Interviewer: The target is a bacterial antibiotic biosynthesis monooxygenase, with this sequence: MSYGLQVTLEAKDGRQEDLAQFLRDSLTPVLGEPGTTTWYSYRITDSLFGIYDTFPDEAARDAHLSGEVATALQGAAGEFLAGPPTVRKVDIIAAKAAG

The starting minibinder is: MSVRERIERAFREAPNEEDVEEVFIIWYYINQIFNALEEIEESEDEEEEERAIRRIAYYFRKLSRYDMDFAHRAMELLERYVRDFFRRRRRRRQ

Where do they meet?

Designer: Mainly along the binder's second helix, which lies against a helical stretch of the target, including L65, A70 and Q74, and the following loop and strand, through K89. Every residue we discuss numbered above 60 is the target's; the rest are the binder's. Structures and outcomes alike are computed predictions, with no binding measurements behind them.

Interviewer: Is the first trial, F24→V/Y28→W, an upgrade?

Designer: No, a predicted downgrade. Valine keeps V87 but gives up the rest of F24's broad packing. Tryptophan reaches more of the target loop but loses tyrosine's hydrogen bond to the A82 backbone. Either substitution could be responsible.

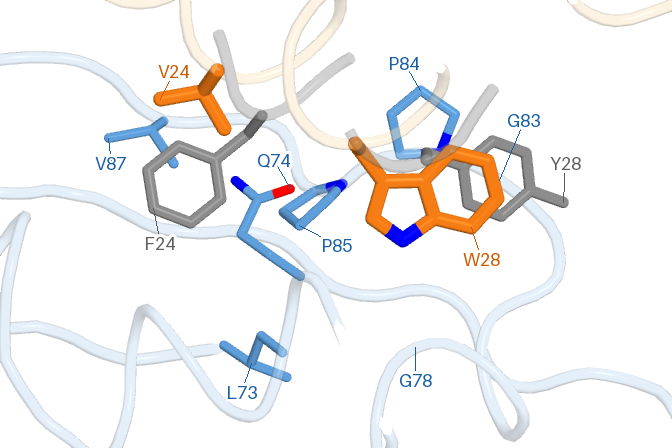
F24→V/Y28→W near target Q74, P84 and V87, with old side chains gray, new ones orange and target residues blue. Dashes in these pictures mark polar contacts in a single prediction; the text follows the consensus of the predictions, so the two can differ.

Interviewer: Does F24→A alone improve, impair or maintain binding?

Designer: It likely impairs it. Phenylalanine covers target L65, A70, L73, Q74, P85 and V87, while alanine reaches only V87. This largely nonpolar patch seems to need a bulky partner.

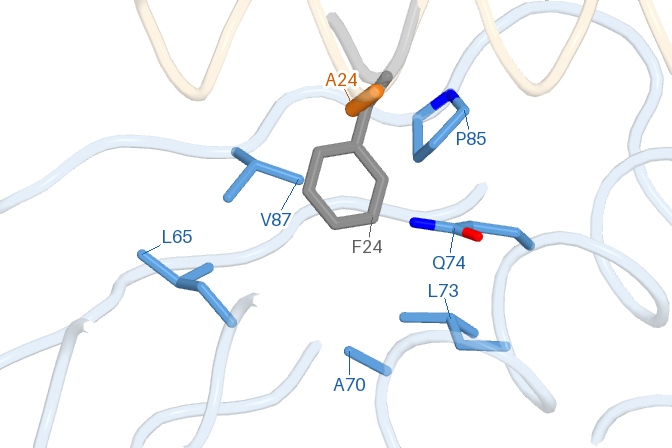
F24→A beside target L65, A70, L73 and V87.

Interviewer: What does E21→Q/N31→G do to target engagement?

Designer: Probably strengthens it, so this becomes the incumbent. Q21 trades a salt bridge with R88 for hydrogen bonds to the P85 and V87 backbone, plausibly because an amide can both donate and accept. G31 drops a hydrogen bond to the Q74 backbone, and the pose shifts, bringing binder E8, F11 and R12 against T71, A70 and S66. Neither substitution can take sole credit.

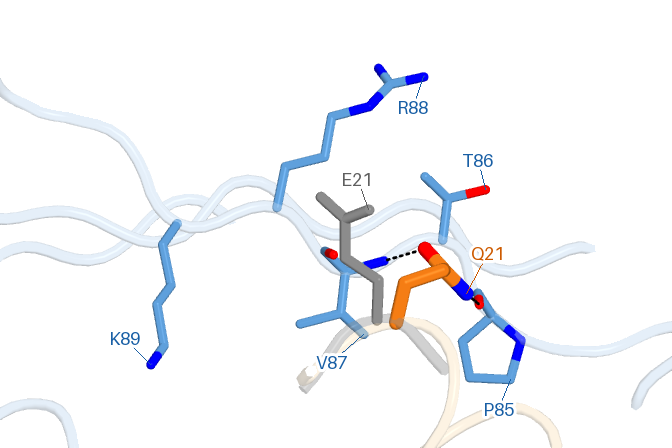
E21→Q beside target P85, T86, V87 and R88.

Interviewer: With E8→N, does the binder become less sticky?

Designer: Yes, less sticky in the prediction. On the first helix, E8 rests against T71. The shorter asparagine only grazes Q74 and the pose moves, so reach may matter here.

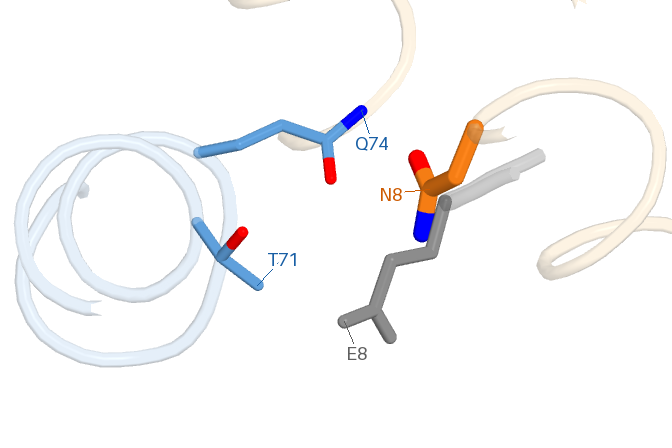
E8→N near target T71 and Q74.

Interviewer: Does N16→A bind more tightly or more loosely than the incumbent?

Designer: More loosely, as modelled. N16 meets target D62, whereas alanine finds no steady partner. Binder R12 and P15 also lose contacts, suggesting that N16 helps seat the first helix.

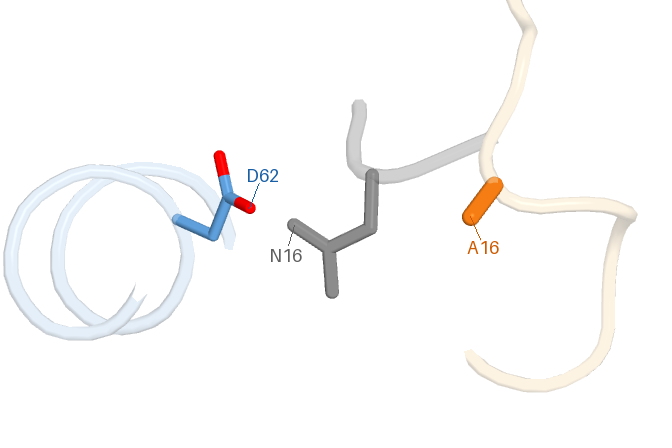
N16→A beside target D62.

Interviewer: Does F11→L make a weaker binder?

Designer: Yes, it is predicted to be weaker. The ring lies against A70 and T71, while leucine makes no lasting contact, and binder E8 and P15 slip too. Hydrophobicity alone appears insufficient.

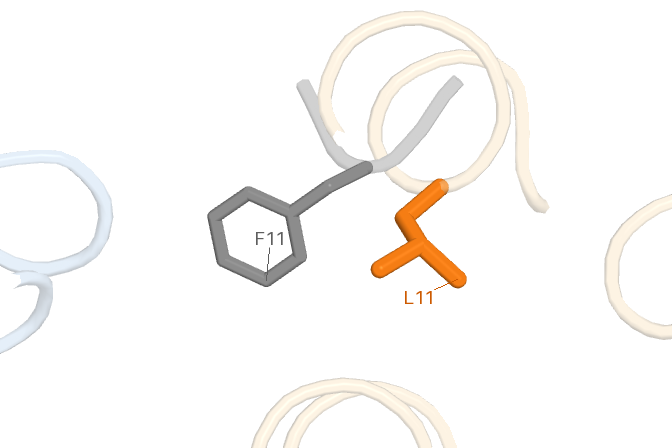
F11→L, with the old binder laid onto the new pose and no target residue close enough to draw.

Interviewer: Is R12→L/Q21→H an upgrade?

Designer: No, a large predicted downgrade. L12 still meets S66 and H21 still meets T86, but glutamine's hydrogen bonds to the target backbone disappear. That is a plausible cause, though the pair isn't separated.

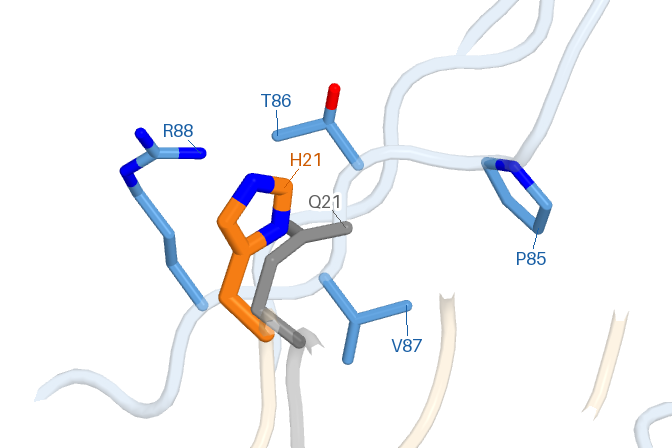
Q21→H beside target P85, T86 and V87.

Interviewer: Does Y28→M improve, impair or maintain binding?

Designer: It likely impairs it severely. Y28 lies across A77, L81, G83 and P84 and hydrogen-bonds to the A82 backbone. The variant cannot be placed reliably, so its contacts are unknown, but a flat ring may suit this loop better than a flexible chain.

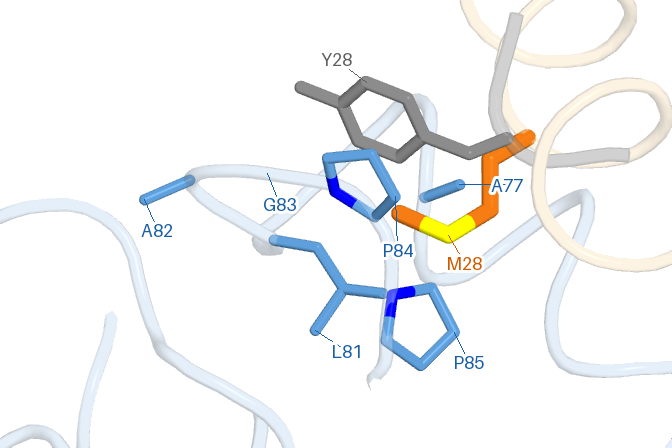
Y28→M laid onto the earlier design's pose, near target A77, L81, A82 and P84.

Interviewer: What is the consequence of N35→Y for engagement?

Designer: Probably stronger engagement, and Y35 joins Q21 and G31 in the incumbent. Asparagine touches G78 and hydrogen-bonds to its backbone. Tyrosine gives up that bond but extends over both G78 and E79, and the wider coverage may more than compensate.

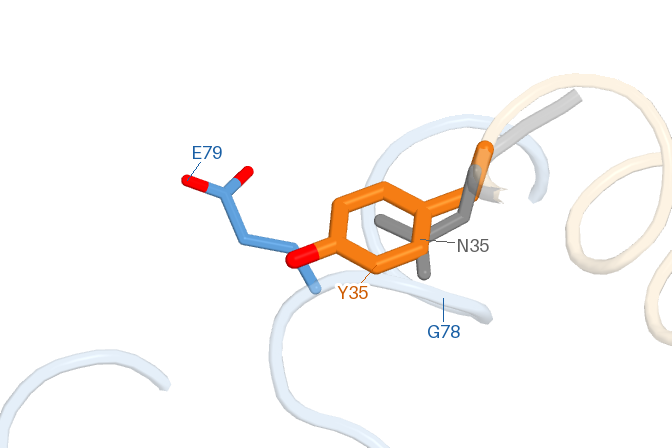
N35→Y beside target G78 and E79.

Interviewer: Does F11→W leave the binder less sticky?

Designer: Yes, far less sticky, by prediction. Tryptophan adds L65 and S66 to the A70 contact, but binder W27 loses its bond to the T71 backbone, and I30 and F34 leave Q74. The larger ring may unseat the second helix.

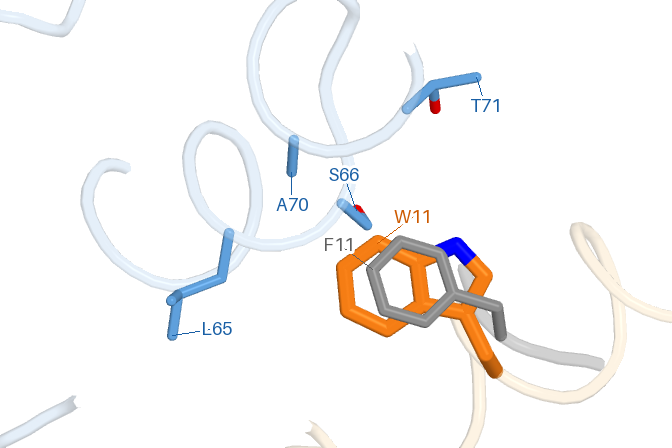
F11→W near target L65, S66 and A70.

Interviewer: Is binding tighter or looser with V20→Y?

Designer: It is computed to be much looser. Valine sits against L65 and K89. Tyrosine leaves L65 for the strand, bonding to the V87 and K89 backbone, while binder R12 loses S66. Compact nonpolar packing seems worth more here than added hydrogen bonds.

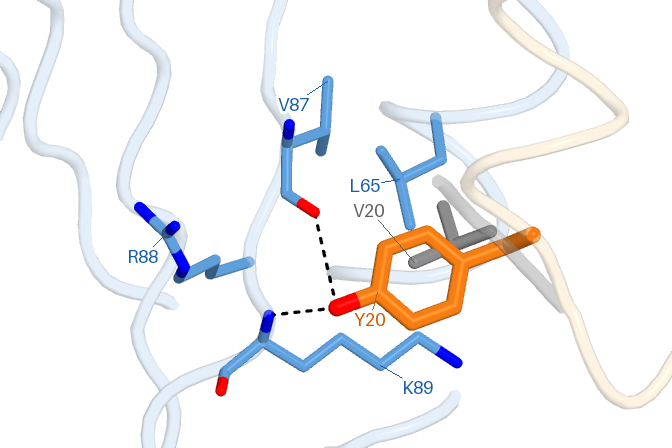
V20→Y among target L65, V87, R88 and K89.

Interviewer: Would P15→R weaken the binder?

Designer: Yes, it is expected to be much weaker. Arginine keeps proline's L65 contact and bonds to the L65 and S66 backbone, but binder W27 loses its T71 bond and L73 packing. A local gain may again disturb the neighboring helix.

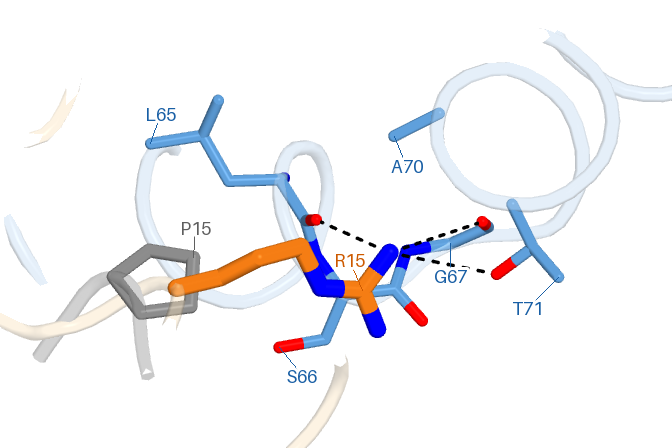
P15→R near target L65, S66 and G67.

Interviewer: Is E8→H/Y58→K an upgrade?

Designer: No, a steep downgrade in the prediction. H8 hydrogen-bonds to T71 where glutamate packed, but binder W27 loses its bonds to the target backbone. Position 58, on the third helix, has no steady target contact either way, though an indirect effect remains possible.

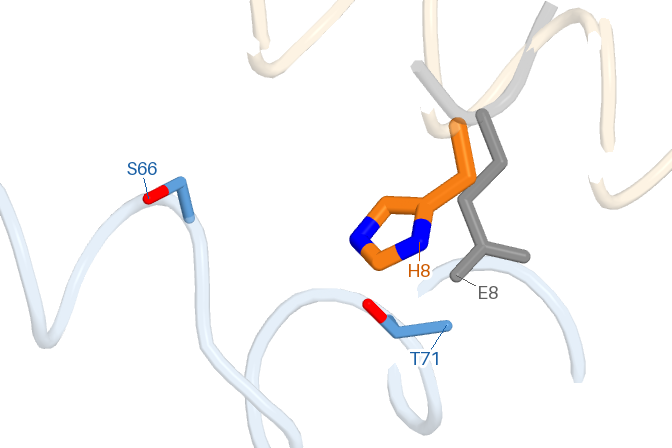
E8→H near target S66 and T71.

Interviewer: What is your estimate for W27→L/E39→K?

Designer: It likely impairs binding greatly. W27 bonds to the A70 and T71 backbone and presses against T71, L73 and Q74. Leucine keeps only Q74, K39 merely brushes E79, and the pose shifts. Losing the indole is the likelier cause, but it isn't isolated.

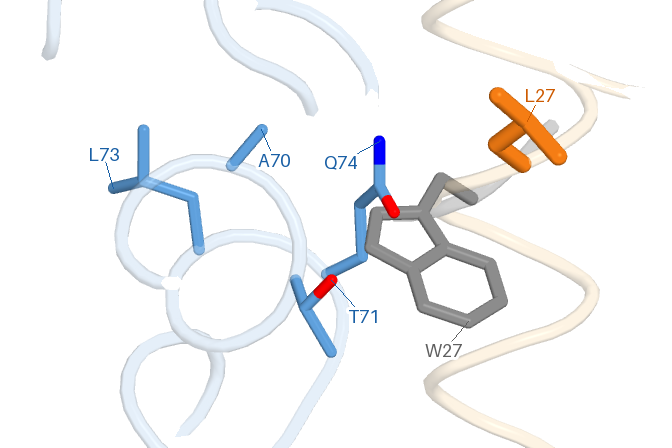
W27→L beside target A70, T71, L73 and Q74.

Interviewer: How does E8→H/F24→A affect engagement?

Designer: Probably much weaker engagement. In a shifted pose, position 8 moves from T71 to S66, and A24 abandons L65, A70 and L73. This agrees with the earlier F24→A trial, although histidine may contribute.

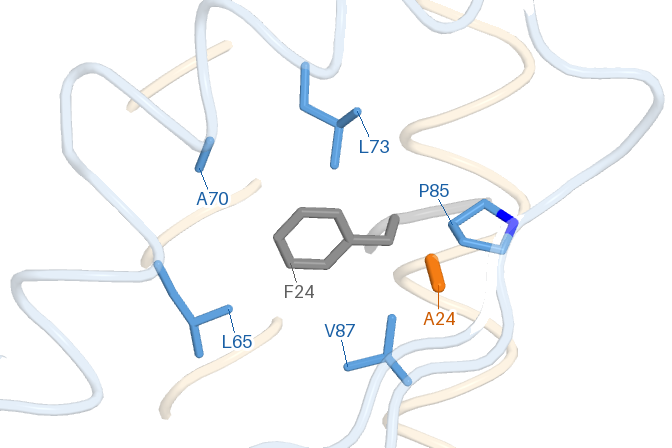
F24→A facing target L65, A70, L73 and V87.

Interviewer: Is the E8→H/F11→W variant less sticky?

Designer: Yes, less sticky as modelled. The pose shifts, H8 only skims T71 and Q74, W11 trades A70 for L65 and S66, and binder F24 loses A70 and L73. The contacts don't explain why the setback is smaller than with F11→W alone.

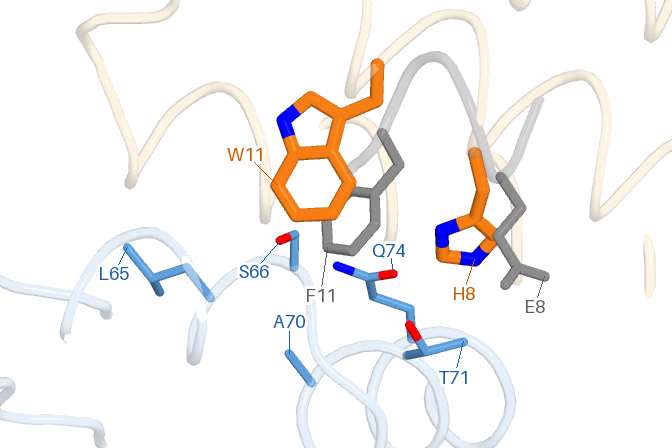
E8→H/F11→W near target L65, S66, A70 and T71.

Interviewer: Does V3→L bind more tightly or more loosely?

Designer: Neither; it is predicted to bind about as well, and the incumbent stays. Neither side chain makes steady target contact from this early part of the first helix.

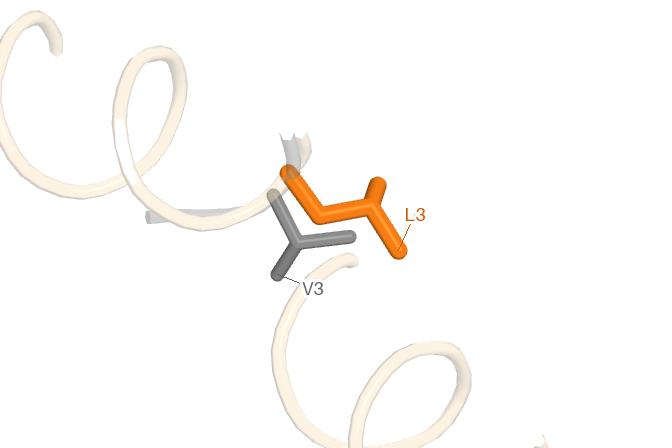
V3→L, with no target residue close enough to draw.

Interviewer: Does F11→E make the binder weaker?

Designer: Yes, far weaker in the prediction. Glutamate leaves A70 and scarcely reaches Q74, while binder E8 and R12 lose their packing. A charged group probably makes a poor replacement for a ring against nonpolar A70.

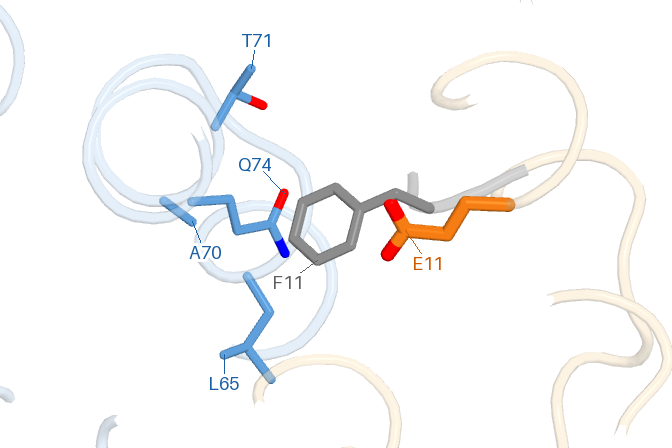
F11→E near target L65, A70, T71 and Q74.

Interviewer: Which design is best overall?

Designer: The one carrying E21→Q/N31→G/N35→Y, predicted to be far better than the start, with a confidently modelled interface: MSVRERIERAFREAPNEEDVQEVFIIWYYIGQIFYALEEIEESEDEEEEERAIRRIAYYFRKLSRYDMDFAHRAMELLERYVRDFFRRRRRRRQ

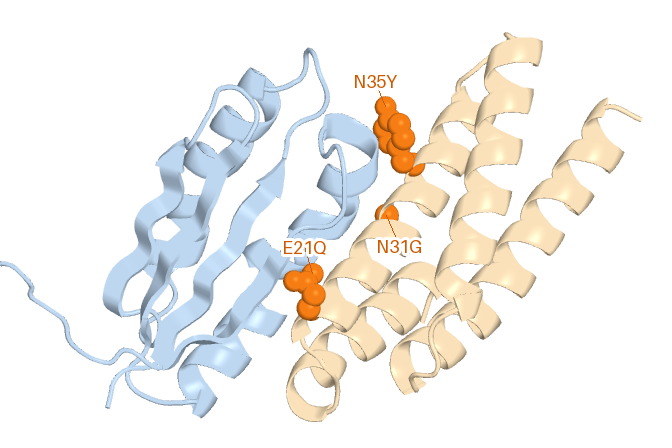
The final complex, with the target pale blue, the binder pale orange and side chains that differ from the start as orange spheres.

Interviewer: So what does this target want from a binder?

Designer: The predictions favor an aromatic face on the second helix: F24 on the nonpolar patch of L65, A70, L73 and V87, W27 bonding to the target helix's backbone, Y28 across the loop, and Y35 over G78 and E79. They also favor a compact nonpolar residue at 20, and a backbone-bonding glutamine at 21 together with glycine at 31.

On the first helix, they favor keeping E8, P15 and N16, with phenylalanine at 11, where smaller, larger and charged replacements all fare worse. They argue against trimming the aromatic anchors, and against adding bulk at 11, 15 or 20, where new contacts come with the loss of established ones.